The target is the 16S rRNA (guanine(966)-N(2))-methyltransferase RsmD from an Acholeplasmataceae bacterium.

Target sequence: MKIISGKHRSRIIKYHKSETTRPTSNMVREGVFNMLSDITDFTVLDLFAGSGQYGLEALSRGAKHVYFNDIDRKNVKLIKENIKSLNEELNATVHNLDYEKAINHYENNNLKFDLIFIDPPYFKGIYENVIKLILPRLNETGVIIIEISKTLDLDLSNFNIEILKDRNYGSKRILIITSI

Starting nanobody, numbered sequentially along the chain: DVQLVESGGGLVQAGGSLRLSCAASGFTFSDSKMYWGRQAPGKGREWVSGIGWSGDVRAYASSVKGRFTISRDNAKNTLYLQMNNLKPEDTALYYCVKEADLDYYDVYPYDPLDYWGQGTQVTVSS

Modelled complex:
Amino acid sequence: MKIISGKHRSRIIKYHKSETTRPTSNMVREGVFNMLSDITDFTVLDLFAGSGQYGLEALSRGAKHVYFNDIDRKNVKLIKENIKSLNEELNATVHNLDYEKAINHYENNNLKFDLIFIDPPYFKGIYENVIKLILPRLNETGVIIIEISKTLDLDLSNFNIEILKDRNYGSKRILIITSI
Amino acid sequence: DVQLVESGGGLVQAGGSLRLSCAASGFTFSDSKMYWGRQAPGKGREWVSGIGWSGDVRAYASSVKGRFTISRDNAKNTLYLQMNNLKPEDTALYYCVKEADLDYYDVYPYDPLDYWGQGTQVTVSS
């Protein structure tokens, strides 16, 4: 995997082979960031980080600080290795929590984000629960990026949100939402 | 329990040097990034310098860059601040600070973002 743009462009990052199940995964990340405006000085959350691909790209593109979370300790170790390889240790915070505990920690510390990535493992109802819990952590002009399976029936009608973008990349669907 | 104990402060004449130390315990020091902060009389807390968990990445406030050097010894669980060419405006209570890097096995009813020591006083006379 490599960083697509910014100050770390073309740098190689380590990943678990299980994170790349399709030939379009680099295109998905490029597509996501092409749909975003300038993220310079943003506070960013990569809530289900994996190897940290979204959060690391955000650091490369000028994010002020990126919070990474993953429940899997092997992923957390890999995220820290990738952060070190990019010399970004001071611009990153890494947690090893389940997502509910992570969001509770952010709430208790009054931490809010300009950009939030949500790419969880699939469970019935996980996306709606994550969105419900994380919306209060979104800054007024902030956005949430949701990566879902193209075939997933996701009902957002009960949330005070606006869908800014809804795009397909292979078998993935990318939603960009904001709070109203 | 996170414990941060600063030492090495004192009274020094302008142009002099001091080396601050912070003994850390109650967490995996080598996995945590660390900071020095300070508070001058009648002023708010100011970030001074930070260091990544490896010790390879360091940053400084513009007011101290070129004069202060942050370092760490992960084998001794100790953070350092070498302060050279001290000025009266460096007079402050200096704090060792740990950023929280929470783990699945940590079970707290609340989780602070930062842990602060009690501080060591640095006084620079003109």
């Amino acid at each position: 995997m490599k960083i697509i743009s910014g100050k770390h462009r073309s740098r190689i990052i380590k990943y678990h082979k299980s994170e790349t199940t399709r030939p379009t995964s680099n295109m998905v990340r490029e597509g996501v960031f092409n749909m975003l405006s300038d993220i310079t000085d943003f506070t960013v959350l990569d809530l289900f980080a994996g190897s940290g691909q979204y959060g690391l790209e955000a650091l490369s593109r000028g994010a002020k600080h990126v919070y990474f979370n993953d429940i899997d300790r092997k992923n957390v170790k890999l995220i820290k290795e990738n952060i070190k390889s990019l010399n970004e240790e001071l611009n990153a915070t890494v947690h090893n929590l389940d997502y509910e505990k992570a969001i509770n920690h952010y709430e208790n510390n009054n931490l809010k984000f300009d950009l939030i990535f949500i790419d969880p493992p699939y469970f019935k109802g996980i996306y709606e629960n994550v969105i419900k819990l994380i919306l209060p952590r979104l800054n007024e002009t902030g956005v949430i990026i949701i990566e879902i399976s193209k075939t997933l029936d996701l009902d957002l009608s009960n949330f005070n949100i606006e869908i800014l973008k809804d795009r397909n990349y292979g078998s993935k669907r990318i939603l960009i939402i904001t709070s109203i | 329990d996170v414990q941060l104990v600063e030492s090495g402060g004192g009274l020094v004449q302008a142009g002099g040097s001091l080396r601050l130390s912070c003994a850390a315990s109650g967490f995996t020091f080598s996995d945590s990034k660390m900071y020095w902060g300070r508070q001058a009389p009648g002023k708010g807390r100011e970030w001074v310098s930070g260091i990544g968990w490896s010790g390879d990445v360091r940053a400084y406030a513009s007011s101290v860059k070129g004069r202060f050097t942050i370092s760490r010894d992960n084998a001794k669980n100790t953070l350092y601040l070498q302060m050279n060419n001290l000025k009266p405006e460096d007079t402050a209570l200096y704090y060792c600070v740990k950023e929280a890097d929470l783990d699945y096995y940590d079970v707290y009813p609340y989780d602070p973002l930062d842990y602060w020591g009690q501080g060591t006083q640095v006084t620079v006379s003109s």

All structures and outcomes here are computed predictions, and none has been tested by experiment.

Before p.Glu99Tyr goes on an order sheet, does it hurt binding? Yes, predicted binding suffers. In the nanobody's CDR3, Glu99 rests against the target's strand residue Thr93 and hydrogen bonds to it. With tyrosine, no reliable pose emerges, perhaps because the ring cannot reproduce the carboxylate's bond. The starting design remains the running best.

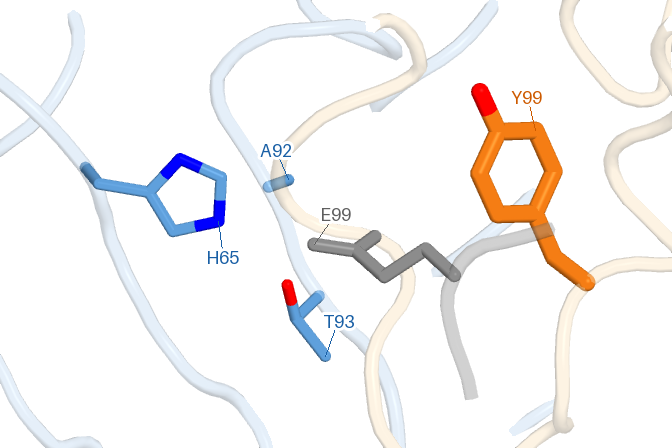
p.Glu99Tyr near the target's His65, Ala92 and Thr93, with the old side chain in gray, the new one in orange and target residues in blue. Dashes in these pictures mark polar contacts in a single prediction; only those that persist from model to model count as bonds in the text.

Does p.Asp114Phe leave binding intact? Yes, and the predicted improvement is large. Neither side chain at this CDR3 position holds a steady contact with the target. Elsewhere, the backbone of binder Ser54 gains a hydrogen bond to target Glu89, while binder Asp101 loses its salt bridge to target Lys80. These changes do not readily explain the gain, which may come from how the loop sits. The variant becomes the running best.

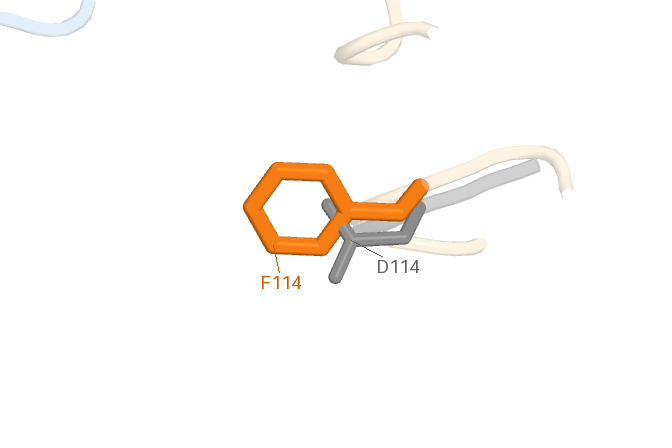
p.Asp114Phe, with no target residue near enough to draw.

With p.Lys33His + p.Trp53Tyr, is binding tightened or loosened? Greatly loosened, by the look of the prediction. Lys33 in CDR1 hydrogen bonds to the target's backbone at Glu89 and Ala92 and leans on Leu90. Trp53 in CDR2 covers target Lys80, Ile83 and Glu89, also bonding to the last. The variant has no dependable pose and is dropped. Histidine's shorter reach or tyrosine's smaller ring could be responsible.

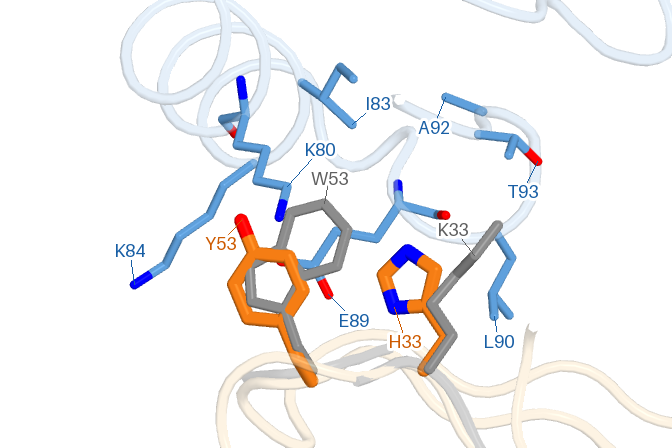
p.Lys33His + p.Trp53Tyr overlaid on the earlier pose, near target Lys80, Ile83, Glu89, Leu90 and Ala92.

Is p.Val57Ile a setback for binding? Yes, the model expects weaker binding. Both side chains at this CDR2 position lie against the target's loop residues Asn87 and Leu90. Binder Val107 gains contact with target Leu97, but the Ser54 backbone bond to target Glu89 goes, as does binder Leu113's contact with target Leu111. The extra carbon may nudge a snug fit, so valine stays.

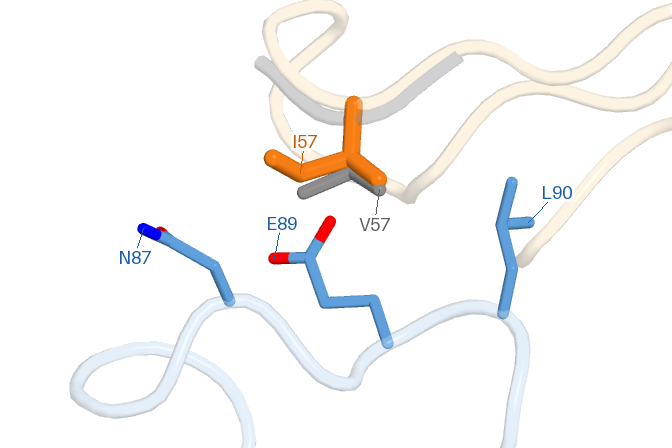
p.Val57Ile beside target Asn87, Glu89 and Leu90.

Does binding survive p.Gly52Arg? No, it is predicted to be badly impaired. Gly52 in CDR2 only grazes target Glu89 and Leu90, and with arginine the model cannot place the nanobody reliably. A positive charge near a glutamate sounds attractive, but there is probably no room for the side chain. Glycine stays.

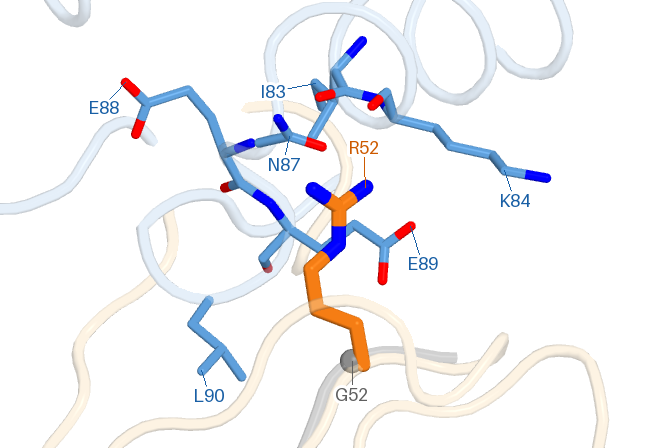
p.Gly52Arg overlaid on the earlier pose, near target Lys84, Asn87, Glu89 and Leu90.

Does p.Pro109Gly tighten or loosen the hold? It loosens it sharply in the prediction. Pro109 in CDR3 sits against Asn104 on a target helix. Glycine instead makes a backbone hydrogen bond to target Asn108, the pose moves, and Ser54 loses its backbone bond to target Glu89. Proline's rigid ring may hold the loop in shape, and it is retained.

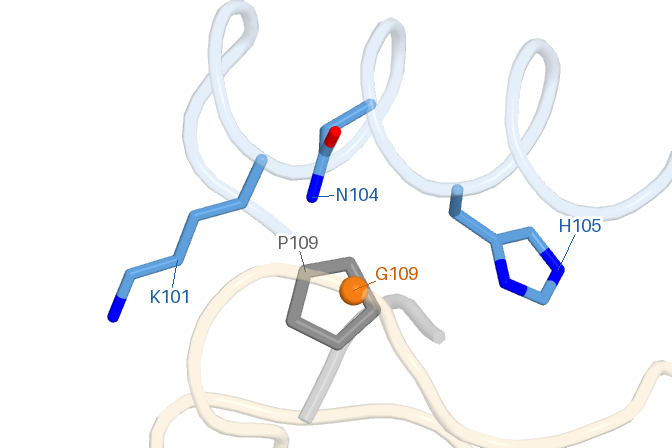
p.Pro109Gly beside target Lys101, Asn104 and His105.

Would ordering p.Gly50Phe cost any binding? Yes, a great deal, according to the model. Gly50 in CDR2 brushes target Leu90, and phenylalanine leaves no convincing pose. As at binder position 52, the lack of a side chain probably lets the target's loop come close. The running best is unchanged.

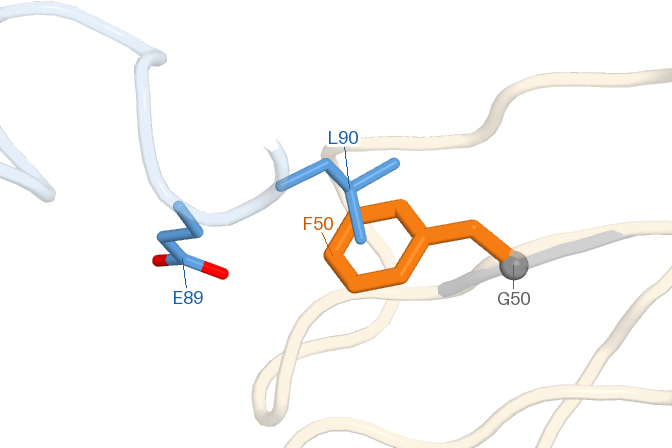
p.Gly50Phe overlaid on the earlier pose, near target Glu89 and Leu90.

Does p.Tyr104Leu + p.Leu113Gln preserve binding? Yes, and predicted binding improves. In CDR3, Tyr104 touches and hydrogen bonds to target Arg73, whereas leucine lies against target Leu97 and bonds backbone to backbone with Asn96. Leu113 contacts target His105, Asn109 and Leu111. Glutamine gives up His105 but adds a hydrogen bond to Tyr67 and one from its backbone to Asn109.

Leucine plausibly suits a greasy neighbor and glutamine a partly polar patch, though their contributions cannot be separated. Both join the running best.

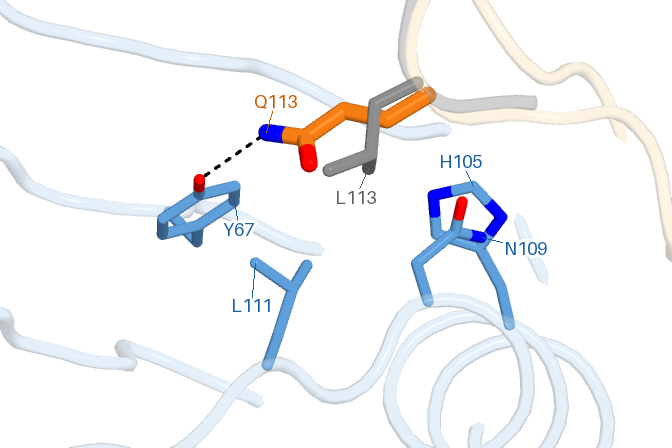
p.Leu113Gln among target Tyr67, His105, Asn109 and Leu111.

With p.Leu102Arg, is the complex tighter or looser? Much looser, the prediction suggests. Leu102 in CDR3 nestles among target His95, Leu97 and His105 while pairing its backbone with Asn96. Arginine yields no trustworthy pose, probably because a long, charged side chain fits this niche poorly. Leucine stays.

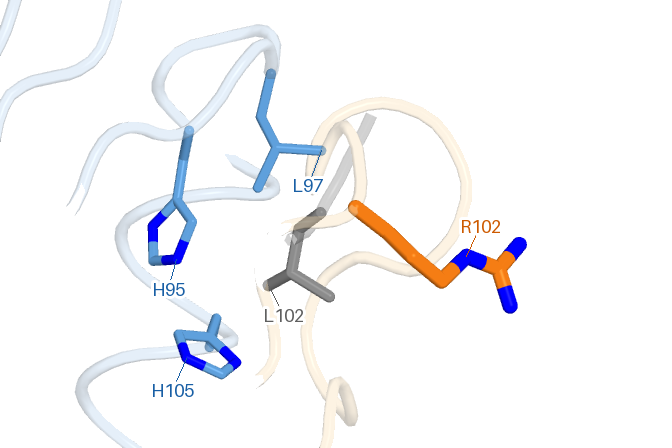
p.Leu102Arg overlaid on the earlier pose, among target His95, Leu97 and His105.

Before committing to p.Ser54Asp + p.Asp56Lys, should we expect harm? Yes, predicted binding suffers heavily. In CDR2, Ser54 touches target Lys84 and bonds to Glu89 through both backbone and side chain. Aspartate forms a salt bridge with Lys84 but puts negative charge beside Glu89. Asp56 only skims Lys84, and its lysine replacement finds no steady partner.

Binder Trp53 gains contact with Lys84 but loses a hydrogen bond to Glu89. Repulsion may outweigh the new bridge, although either mutation could be at fault, and neither is kept.

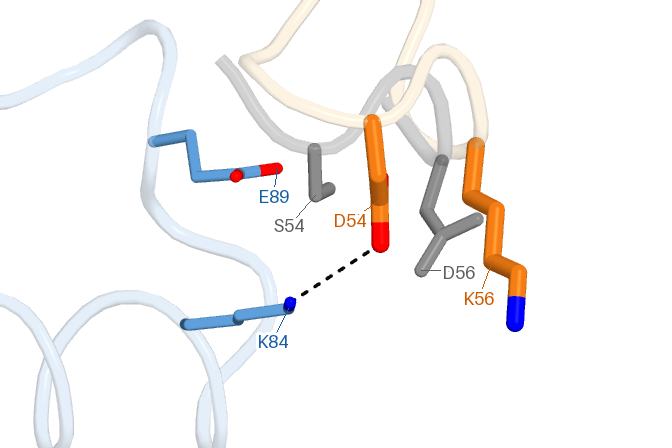
p.Ser54Asp + p.Asp56Lys near target Lys84 and Glu89.

Does p.Arg58Lys leave binding as it is? Yes, it is essentially untouched in the model. Both positive side chains at this CDR2 position make only glancing contact with target Leu90. Binder Leu104 picks up contact with target Ile71, but with no clear benefit the running best keeps arginine.

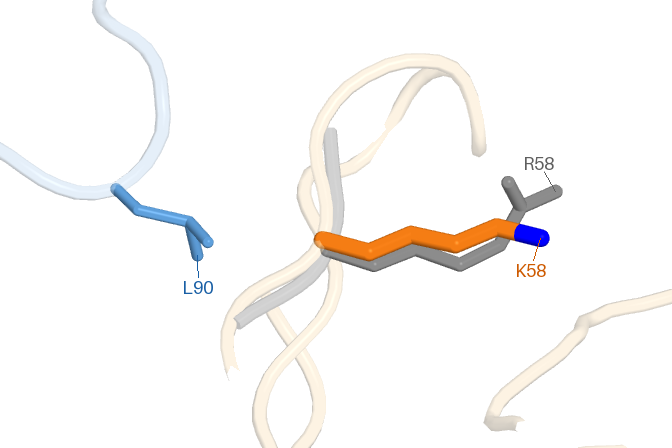
p.Arg58Lys beside target Leu90.

Is binding tightened or loosened by p.Glu99Ala? The prediction has it greatly loosened. Alanine cannot supply this CDR3 glutamate's hydrogen bond to target Thr93, and no reliable pose is found. Since larger and smaller replacements both fare worse, the carboxylate itself probably matters. Glutamate stays.

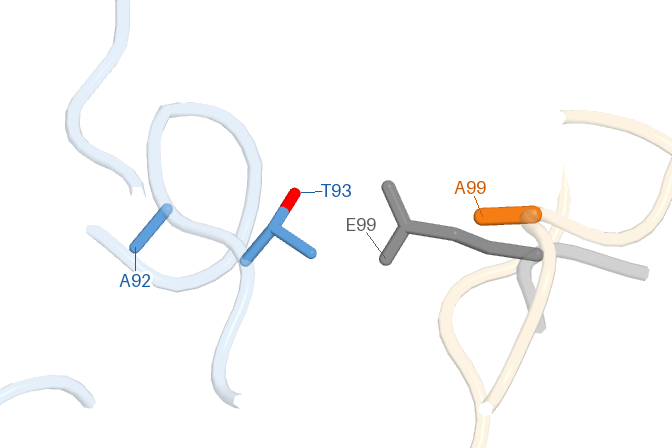
p.Glu99Ala near target Ala92 and Thr93.

Would p.Asp103Tyr hurt binding if we ordered it? No, it is predicted to help. In the running best, this CDR3 aspartate hardly reaches target Asn96 and Leu97, while tyrosine settles against Asn96. The backbone of binder Asp31 gains a hydrogen bond to target Lys80, and Trp53 loses one to target Glu89. The ring likely covers surface that aspartate leaves unused, and it is carried forward.

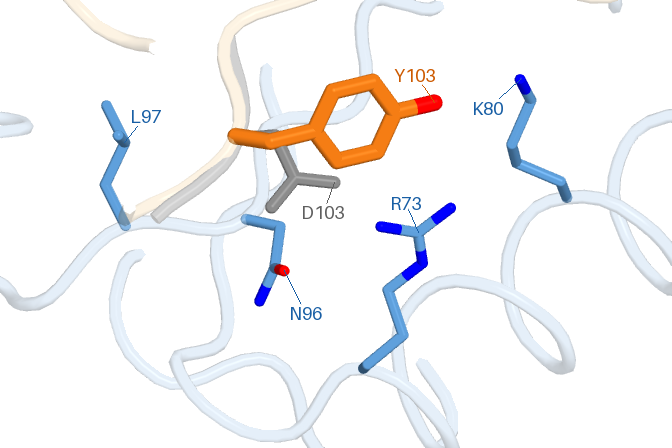
p.Asp103Tyr near target Arg73, Lys80, Asn96 and Leu97.

Does binding hold up under p.Lys33Trp? No, the modelled loss is severe. Lysine reaches from CDR1 past target Leu90 to the backbone of Glu89 and Ala92, and tryptophan gives no credible pose. A rigid, bulky ring seems a poor substitute for a slender chain with a charged tip. Lysine stays.

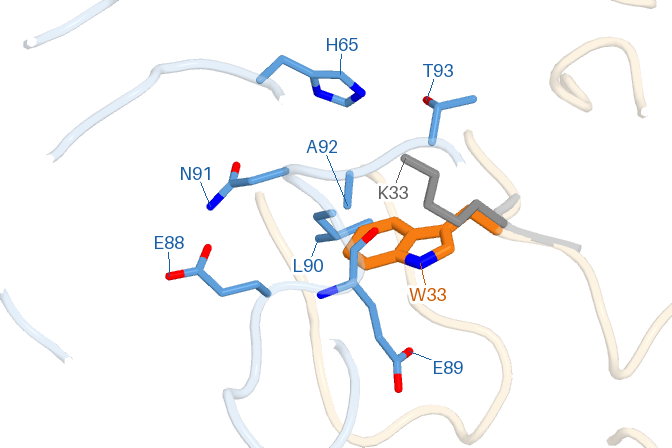
p.Lys33Trp overlaid on the earlier pose, near target Glu89, Leu90, Ala92 and Thr93.

With p.Ser54His + p.Leu104Pro, does the grip tighten or loosen? It loosens drastically in the prediction. Ser54 bonds to target Glu89 from CDR2, while Leu104 in CDR3 lies on target Leu97 and Asp98 and pairs its backbone with Asn96. The variant cannot be placed with confidence and is discarded. Histidine may crowd the serine's site, and proline lacks a backbone NH to donate, so either could be responsible.

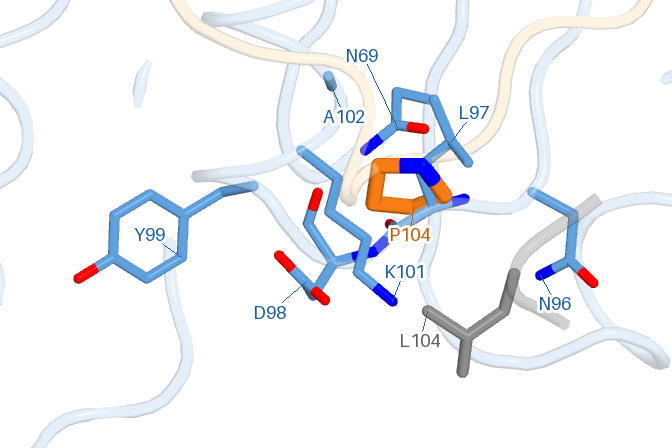
p.Leu104Pro overlaid on the earlier pose, near target Asn96, Leu97 and Asp98.

Is there a price for p.Ala59Val + p.Leu102Phe? Yes, predicted binding falls steeply. Ala59 in CDR2 just brushes target Leu90, and Leu102 occupies the niche formed by target His95, Leu97 and His105. With both enlarged, the pose becomes unreliable. Crowding is plausible at either site, and neither mutation is kept.

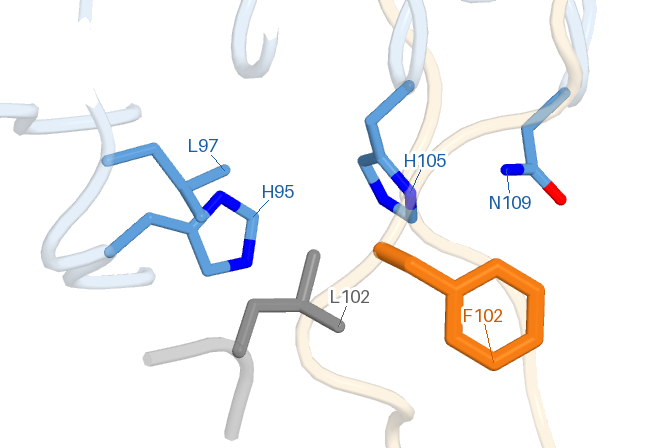
p.Leu102Phe overlaid on the earlier pose, near target His95, Leu97, His105 and Asn109.

Does p.Pro112Gln keep binding intact? Yes, and the model expects an improvement. Either residue at this CDR3 position only skirts target His105 and Asn109. However, binder Asp111 gains hydrogen bonds to target His105 and Asn108, and Leu104 gains contact with target Ile71. Binder Val107 leaves target Leu97, and Pro109 loses a backbone bond to Asn108. Removing this proline may let Asp111 face the helix better. The variant becomes the running best.

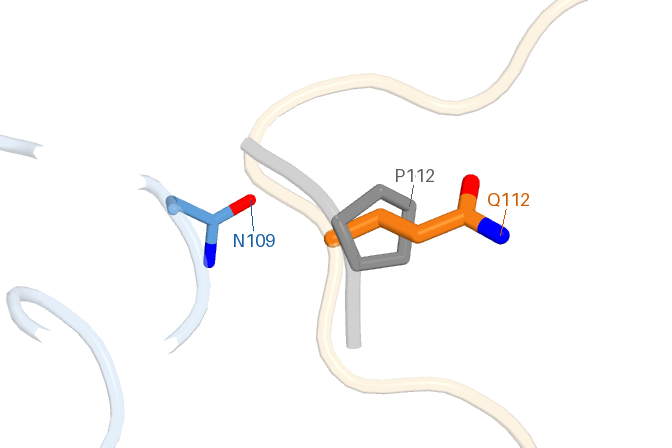
p.Pro112Gln near target Asn109.

With p.Lys33Arg, is binding tightened or loosened? Loosened a lot, going by the prediction. Arginine keeps this CDR1 position's contacts with target Glu89, Leu90 and Ala92 and adds a hydrogen bond to Thr93, while Trp53 regains a bond to Glu89. Yet binder Asp56 loses a salt bridge to target Lys84, Glu99 no longer rests against target Thr93, and Leu104 leaves target Leu97. Even with the charge preserved, a broader tip seems to disturb the fit. Lysine stays.

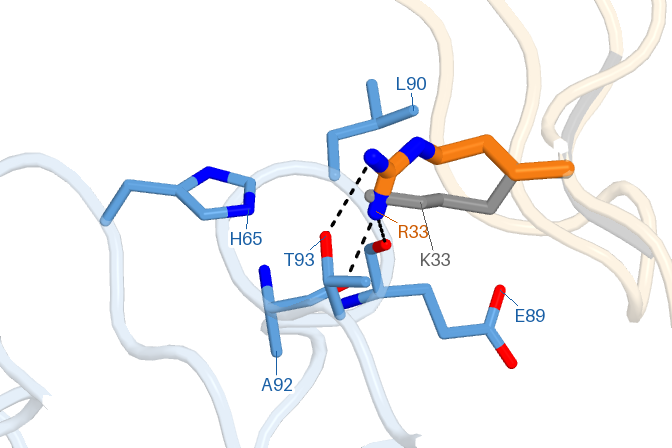
p.Lys33Arg near target Glu89, Leu90, Ala92 and Thr93.

The best design overall carries p.Asp103Tyr + p.Tyr104Leu + p.Pro112Gln + p.Leu113Gln + p.Asp114Phe, all in CDR3. Its interface is modelled with confidence, and its predicted binding is far better than the starting design's.

Final sequence: DVQLVESGGGLVQAGGSLRLSCAASGFTFSDSKMYWGRQAPGKGREWVSGIGWSGDVRAYASSVKGRFTISRDNAKNTLYLQMNNLKPEDTALYYCVKEADLYLYDVYPYDQQFYWGQGTQVTVSS

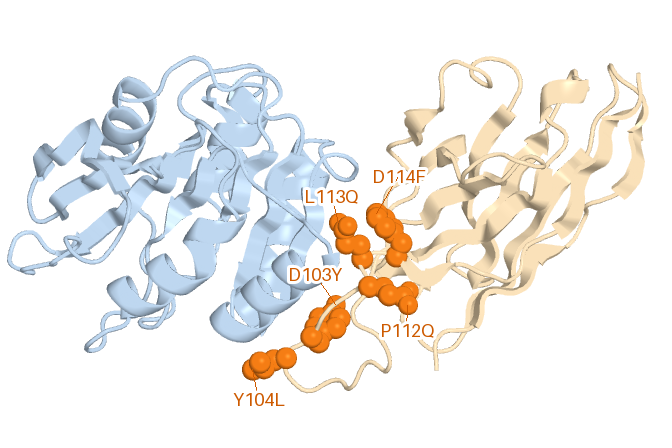
The final complex, with the target in pale blue, the binder in pale orange and the changed side chains as orange spheres.

Around the target's Glu89 and Leu90 loop, the predictions favor a close fit. The binder's Lys33 bonds to the backbone, Trp53 covers the adjoining helix, the small, neutral Ser54 bonds to Glu89, and Val57 rests on Leu90. Glycines at binder positions 50 and 52 appear to leave needed room.

Along the target's strand, they favor Glu99 facing Thr93, followed by Leu102, Tyr103 and Leu104 around target Asn96 and Leu97, with backbone pairing at 102 and 104. Near the target's His105 helix, they favor a rigid Pro109 and polar partners in Asp111 and Gln113. Gln112 and Phe114 seem to help indirectly.

The changes to avoid, on these predictions, are extra bulk beside target Leu90, replacing the binder's Lys33, Glu99, Leu102 or Pro109, and probably negative charge next to target Glu89.